A helical glutamine stands out in the binding site on the TonB family C-terminal domain from Comamonas aquatica, because both CDR1 and CDR3 of the starting nanobody hydrogen-bond to it. The site also takes in neighbouring helical residues, a strand and nearby loops. All structures and binding effects described here are computed, not measured.

Target sequence: MQLPSSDAAYLNNPRPGYPSISRRMGEQGKVLLRVMVSEQGLPQQIEIKTSSGYERLDKAAITSVQRWRFVPGKRNGVPEAMWYIVPINFVLE

Starting nanobody: DVQLVESGGGLVQPGGSLRLSCAASESFGDDDNFAWYRQGPGEQRELVAVIYYDGRTDYADSVKGRFTISRDNAKNMVYLLMSNLRPEDTAVYYCNRYALGPWGQGTQVTVSS

A model of the two together, with the target as the first chain:
């Protein structure tokens, strides 16, 4: 069984934009998203597994991942819809 | 919260066409993306089509070339134009913000000879 992935360079999955209000307020944190990746590599469903503690950061993560593409998961070489955990970390310099 | 209400379903013959509508209660946000899903009898809900805020679209392989998703931001509407319908397209169709819940009642499409 091969799990989905989001890391291949050809996918061109951009990091979320840092919300300007969050930057000004010094908000930081990690969001763990649970993503159902379709047989075609599209995010079919997105759930927050662990919130960053800030709704603005959580929304930014979801909005960004909605545009991502994935290598679909496979069972015995056949593409299959699977859940995958996507960590998004918001850190200020 | 934006409420989304589906309409336009019905009974059609194979090869027929329907246009589904999805009305939003409020104006679309700048980054709002929308999708149509469907659930056939005894099946899991599946993604059918996506339209992004910038007008890009994605389709499930099973409907490519037959279905067209569109949006009218001025009217707060999302549409699904279904052409060349097949019996396997029979399902309850749902419109929602892409990849998010909760789900409404949907609109029934039945393709039967």
């Amino acid at each position: 069984m091969q799990l989905p992935s989001s890391d291949a360079a050809y996918l061109n999955n951009p990091r979320p934009g840092y919300p300007s209000i969050s930057r000004r307020m010094g908000e930081q944190g990690k969001v763990l998203l649970r993503v159902m990746v379709s047989e075609q590599g599209l995010p079919q469903q997105i759930e927050i597994k662990t919130s960053s503690g800030y709704e603005r950061l959580d929304k930014a993560a979801i909005t960004s991942v909605q545009r991502w593409r994935f290598v679909p998961g496979k069972r015995n070489g056949v593409p299959e819809a699977m859940w995958y955990i996507v960590p998004i970390n918001f850190v200020l310099e | 919260d934006v409420q989304l209400v589906e309409s336009g379903g019905g009974l059609v013959q194979p090869g027929g066409s329907l246009r589904l509508s999805c009305a939003a209660s409020e104006s679309f946000g700048d980054d709002d993306n929308f999708a149509w899903y469907r659930q056939g009898p005894g099946e899991q809900r599946e993604l059918v089509a996506v339209i992004y805020y910038d007008g890009r679209t994605d389709y499930a392989d099973s409907v490519k070339g037959r279905f067209t998703i569109s949006r009218d931001n001025a009217k707060n509407m999302v549409y699904l134009l279904m052409s060349n319908l097949r019996p396997e397209d029979t399902a309850v169709y749902y419109c929602n913000r892409y990849a998010l819940g909760p789900w409404g009642q949907g609109t029934q499409v039945t393709v039967s000879s």

Residues are numbered sequentially along each chain, not by an antibody scheme. Each round makes one substitution in the template, the best binder so far, and is judged against it.

Round 1 puts tryptophan in place of Tyr98 in CDR3. The tyrosine rests against the target's Pro43 and Gln66, hydrogen-bonds to the Pro43 backbone, and uses its own backbone to bond to Gln66. Adding tryptophan should make binding much weaker. No reliable bound structure emerges, but the larger ring, which lacks the hydroxyl, probably fits this space poorly.

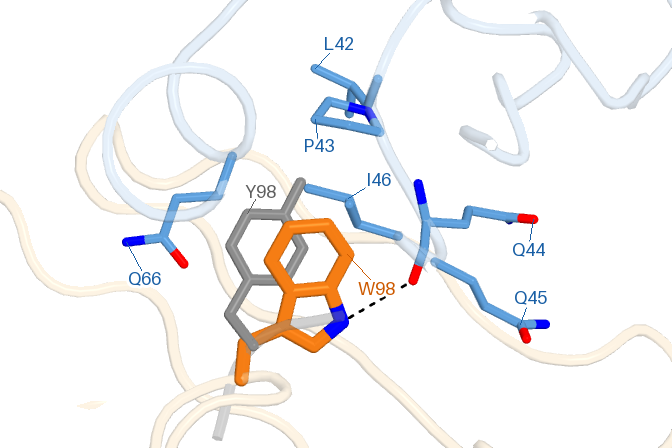
Tryptophan in place of Tyr98 near target Pro43 and Gln66, with the old side chain gray, the new one orange and target residues blue. Here and below, any dashes link polar atoms that lie close in one sampled model; the discussion ignores those that don't recur across predictions.

Round 2 tries methionine in place of Ala99, a CDR3 residue that lies against the target strand at Gln45 and Ile46 and pairs backbone to backbone with Ile46. In silico, this looks like a major downgrade. The binder has no convincing placement, perhaps because a long side chain prevents the two backbones from meeting.

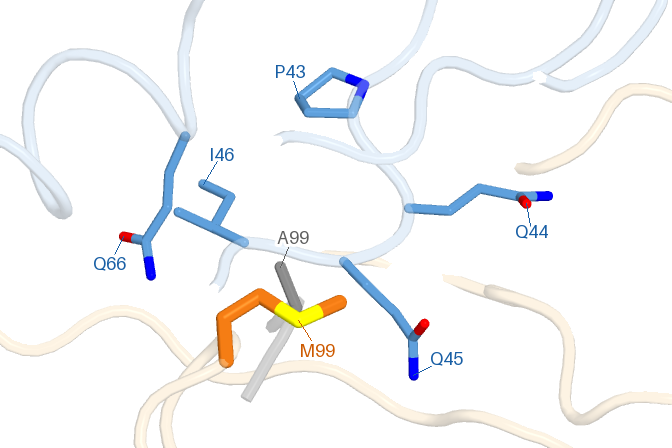
Methionine in place of Ala99, beside target Gln45 and Ile46.

Round 3 places glutamine at Tyr98, removing the ring that contacts target Pro43 and Gln66. In this binder, the substitution sharply reduces predicted binding. The bound arrangement is left uncertain. Glutamine can form hydrogen bonds, but it presumably matches neither tyrosine's reach nor its flat surface.

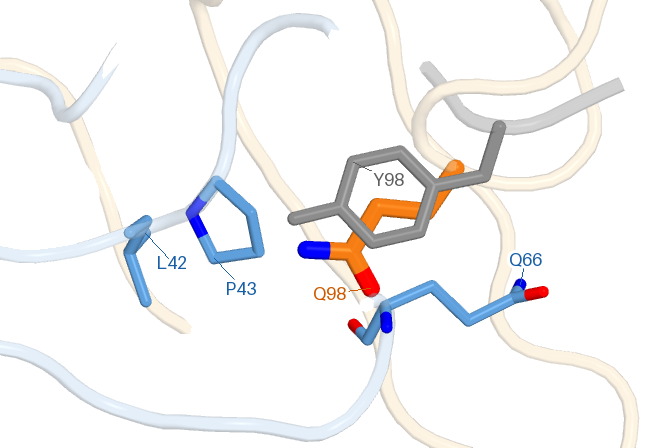
Glutamine in place of Tyr98, with target Leu42, Pro43 and Gln66.

Round 4 uses leucine in place of Asn33, the CDR1 residue that hydrogen-bonds to target Gln66. Leucine is a large predicted loss for binding. It yields no dependable model of the complex. Although close to asparagine in size, it has no polar group, so the missing hydrogen bond is a likely cause.

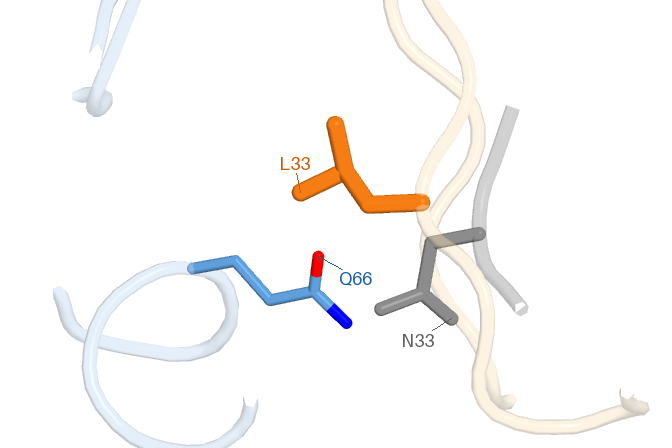
Leucine in place of Asn33, facing target Gln66.

Round 5 introduces histidine in place of Ala99, where the binder meets target Gln45 and Ile46. Relative to the template, the computed result is far worse. Again the binder cannot be placed with confidence. A polar ring fares like a flexible nonpolar chain, which points to size as the problem.

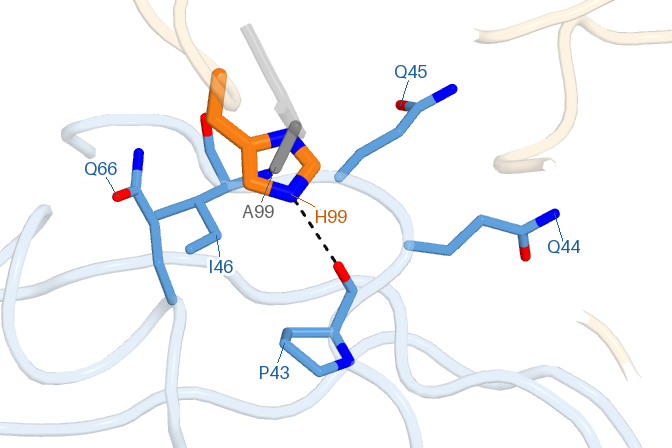
Histidine in place of Ala99, along target Gln44, Gln45 and Ile46.

Round 6 puts valine in place of Asp58 in CDR2. The aspartate touches Leu42 and forms a salt bridge with Arg69, both in target loops. Adding valine should make binding tighter, and this design becomes the template. Val58 keeps the Leu42 contact without the salt bridge. Elsewhere, binder Tyr52 gains a hydrogen bond to the backbone of target Gln66, and binder Asp31 leaves target Thr63. A nonpolar neighbour probably suits Leu42 better than a carboxylate, though the new hydrogen bond may also contribute.

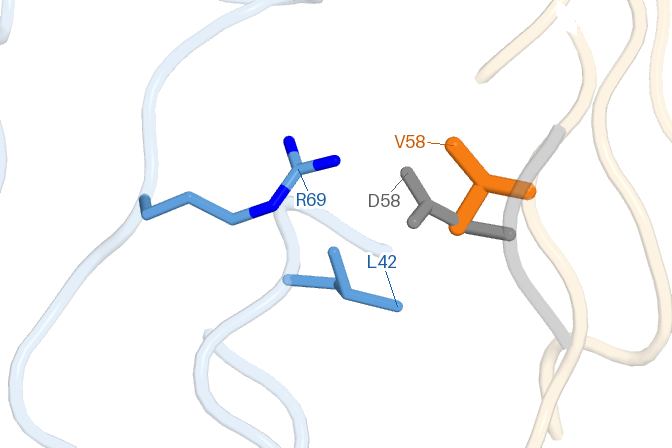
Valine in place of Asp58, with target Leu42 and Arg69.

Round 7 tests glutamate in place of Asp31 in CDR1, which in the current template forms a salt bridge with target Lys59. Computationally, it makes little difference, and Asp31 stays. The longer glutamate holds no lasting contact with the target, suggesting that this salt bridge contributes little.

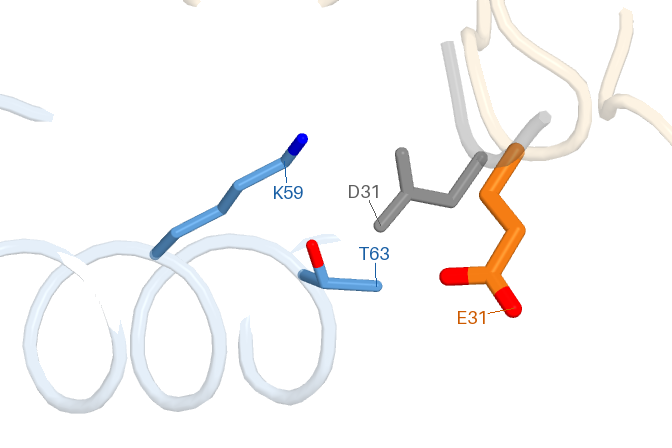
Glutamate in place of Asp31, near target Lys59 and Thr63.

Round 8 tries leucine in place of Ala99, still paired with target Ile46 and touching Gln45. In this binder, leucine greatly reduces predicted binding. No trustworthy complex results. Flexible, aromatic and branched replacements have now fared alike, consistent with very little room against the strand.

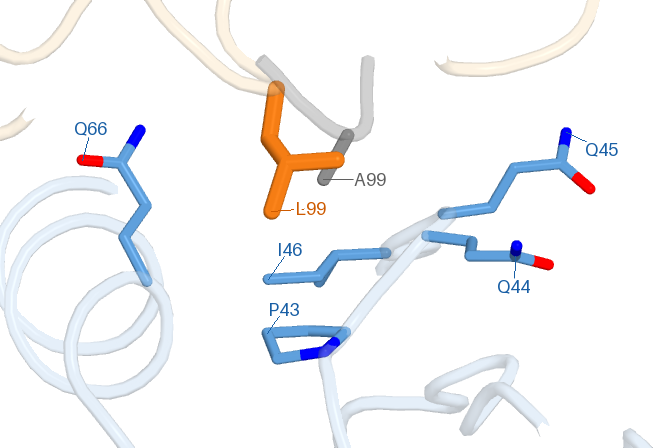
Leucine in place of Ala99, next to target Gln45 and Ile46.

Round 9 uses isoleucine in place of Leu100 in CDR3. The leucine initially lay against target Ile62, but in this template only grazes Ile46, Ile62 and Gln66. The substitution is predicted to be binding-neutral and is not kept. Ile100 settles against Ile62, so either aliphatic shape appears acceptable here.

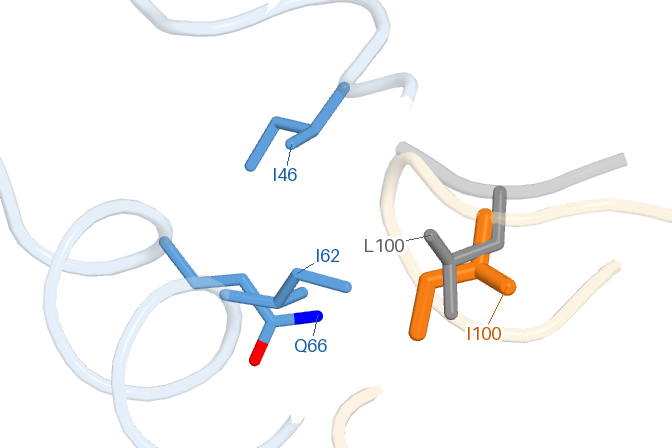
Isoleucine in place of Leu100, among target Ile46, Ile62 and Gln66.

Round 10 introduces glutamine in place of Tyr52, a CDR2 residue that lies against target Arg67 and hydrogen-bonds to the Gln66 backbone. The modelled outcome is far worse than the template. No clear binding mode remains. An aromatic face is a good partner for arginine, and glutamine probably loses that surface along with the reach to the backbone.

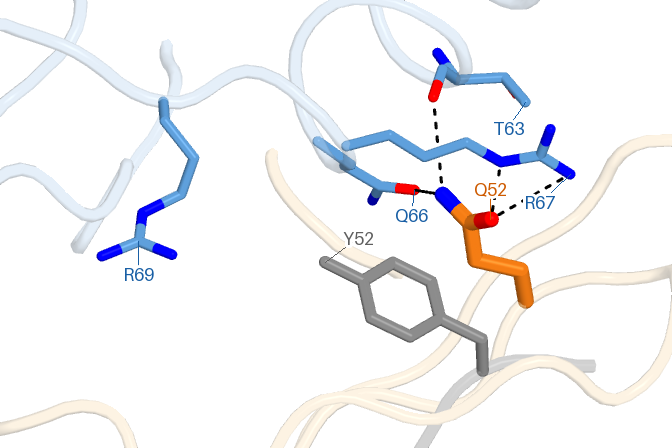
Glutamine in place of Tyr52, near target Gln66 and Arg67.

Round 11 puts phenylalanine in place of Leu100, which lightly brushes target Ile46, Ile62 and Gln66. Adding the ring should make binding much weaker. Phe100 contacts Ile62, and binder Tyr53 comes against target Arg67. However, binder Tyr98 no longer lies snugly on target Pro43, and framework Asp61 loses its backbone hydrogen bond to target Gln40. The extra bulk may shift the binder and loosen contacts elsewhere.

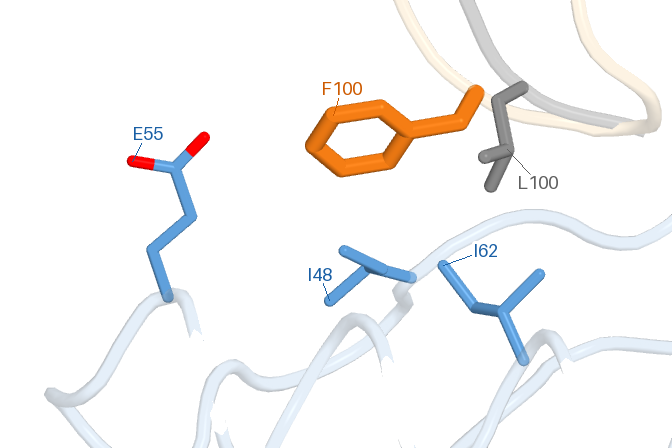
Phenylalanine in place of Leu100, with the old binder laid onto the new pose and target Ile48, Glu55 and Ile62 drawn.

Round 12 tests aspartate in place of Tyr53, a CDR2 residue that only skims target Arg67. In silico, this looks like an upgrade, and it joins Val58 in the template. Asp53 forms a salt bridge with Arg67, and binder Leu100 regains firm contact with target Ile62. The likely benefit is that a little-used ring gives way to a charge complementing the arginine.

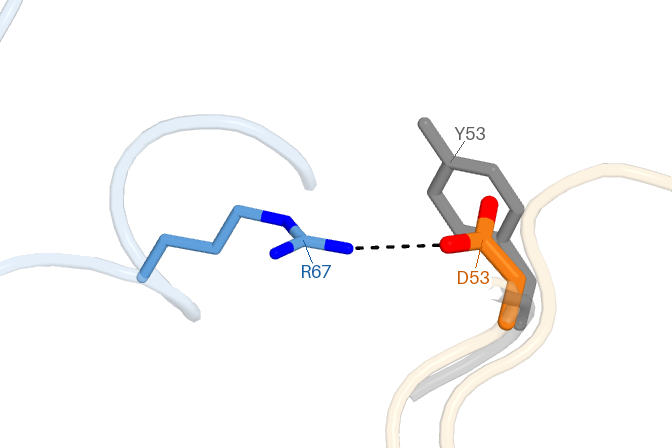
Aspartate in place of Tyr53, beside target Arg67.

Round 13 tries histidine in place of Tyr98, which still contacts and hydrogen-bonds to target Pro43 and Gln66. In this binder, histidine reduces predicted binding, though less severely than tryptophan or glutamine did in the starting design. His98 preserves the hydrogen bonds and the Gln66 contact, and framework Leu47 gains a backbone hydrogen bond to target Gln44. The smaller ring no longer covers Pro43, however, suggesting that the position needs tyrosine's fit as well as its bonding.

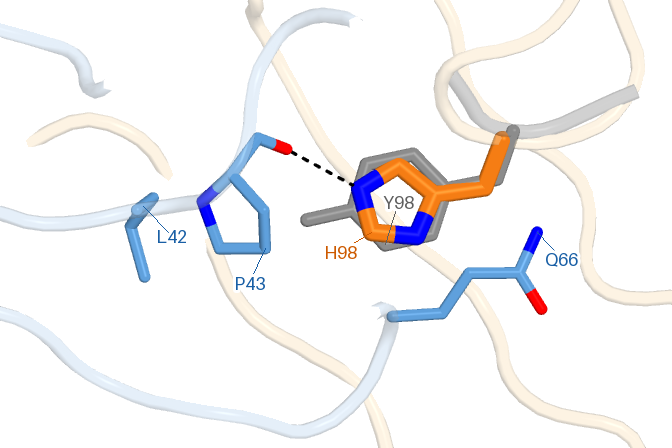
Histidine in place of Tyr98, with target Leu42, Pro43 and Gln66.

Round 14 revisits phenylalanine in place of Leu100, now that the leucine sits firmly against target Ile62. It is again a large predicted loss for binding. Phe100 keeps the Ile62 contact, while framework Arg45 loses a backbone hydrogen bond to target Gln44. The lost contact differs from those in round 11, but both results suggest that the ring disturbs how the binder sits.

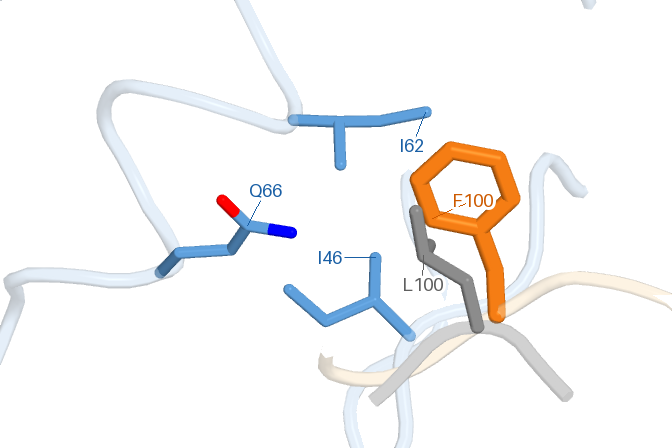
Phenylalanine in place of Leu100, among target Ile46, Ile62 and Gln66.

Round 15 uses glutamate in place of Arg56 in CDR2, whose positive charge lies close to that of target Arg67. The computed result is about equivalent to the template, which keeps Arg56. Glu56 does form a salt bridge with Arg67, so the contacts do not explain the lack of gain. Possibly the binder's Asp53 and Asp54 already satisfy that arginine.

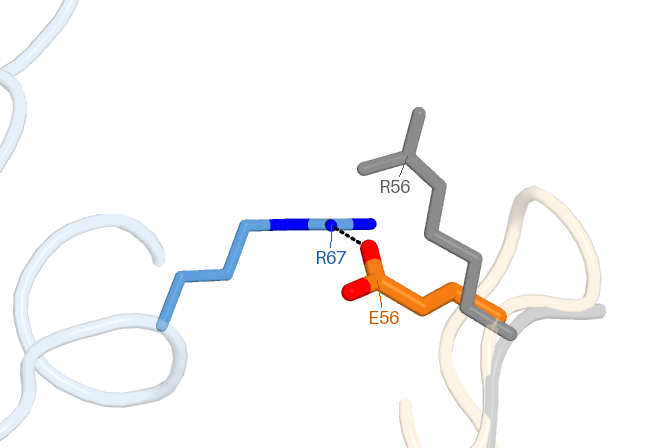
Glutamate in place of Arg56, near target Arg67.

Round 16 puts tyrosine in place of Asn33, the hydrogen-bond partner of target Gln66. Adding tyrosine should make binding much weaker. The ring lies against Gln66 and Arg67, but the hydrogen bond is gone. Together with the leucine result, this suggests that nonpolar contact cannot replace the small amide.

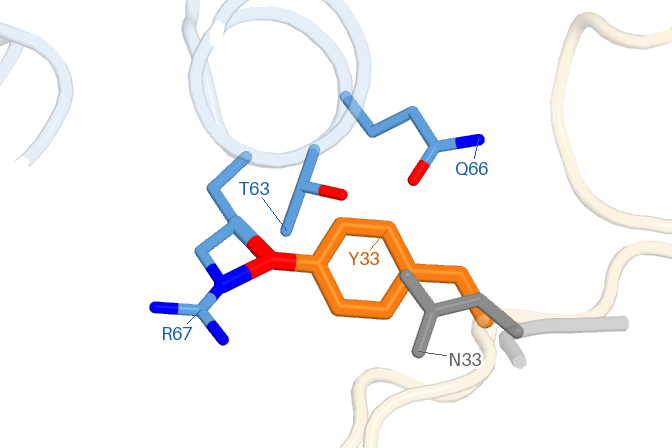
Tyrosine in place of Asn33, with target Thr63, Gln66 and Arg67.

The best design overall is that of round 12, with valine in place of Asp58 and aspartate in place of Tyr53. It is predicted to bind far better than the starting nanobody, and its modelled interface is moderately confident.

Final nanobody: DVQLVESGGGLVQPGGSLRLSCAASESFGDDDNFAWYRQGPGEQRELVAVIYDDGRTVYADSVKGRFTISRDNAKNMVYLLMSNLRPEDTAVYYCNRYALGPWGQGTQVTVSS

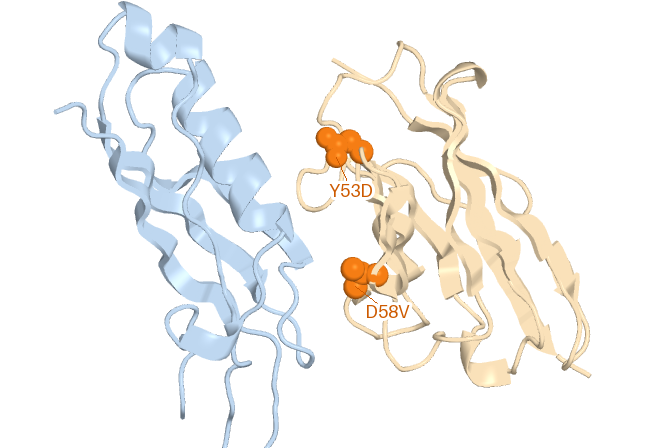
The whole final complex, with the target pale blue, the binder pale orange and the side chains that differ from the start as orange spheres.

The predictions favor a binder that fits closely around the target's Gln66 and the adjoining strand. That means a small hydrogen-bonding amide at binder position 33, tyrosine at 98 to span target Pro43 and Gln66, and tyrosine at 52 to reach the Gln66 backbone while lying against Arg67. Position 99 favors alanine, whose backbone pairs with target Ile46, and position 100 takes leucine or isoleucine near target Ile62. Framework Tyr37, Arg45, Leu47 and Asp61 contact the target between Gln40 and Gln44, but were not varied.

In CDR2, the predictions favor a small nonpolar side chain at 58 against target Leu42 and an acid at 53 beside target Arg67. Salt bridges are not valuable everywhere: those to target Lys59 and Arg69 appear dispensable, and another to Arg67 from position 56 brings no predicted gain. The changes to avoid are added bulk at 99, a large ring at 100, loss of the hydrogen bond at 33, and replacement of the tyrosine at 52 or 98.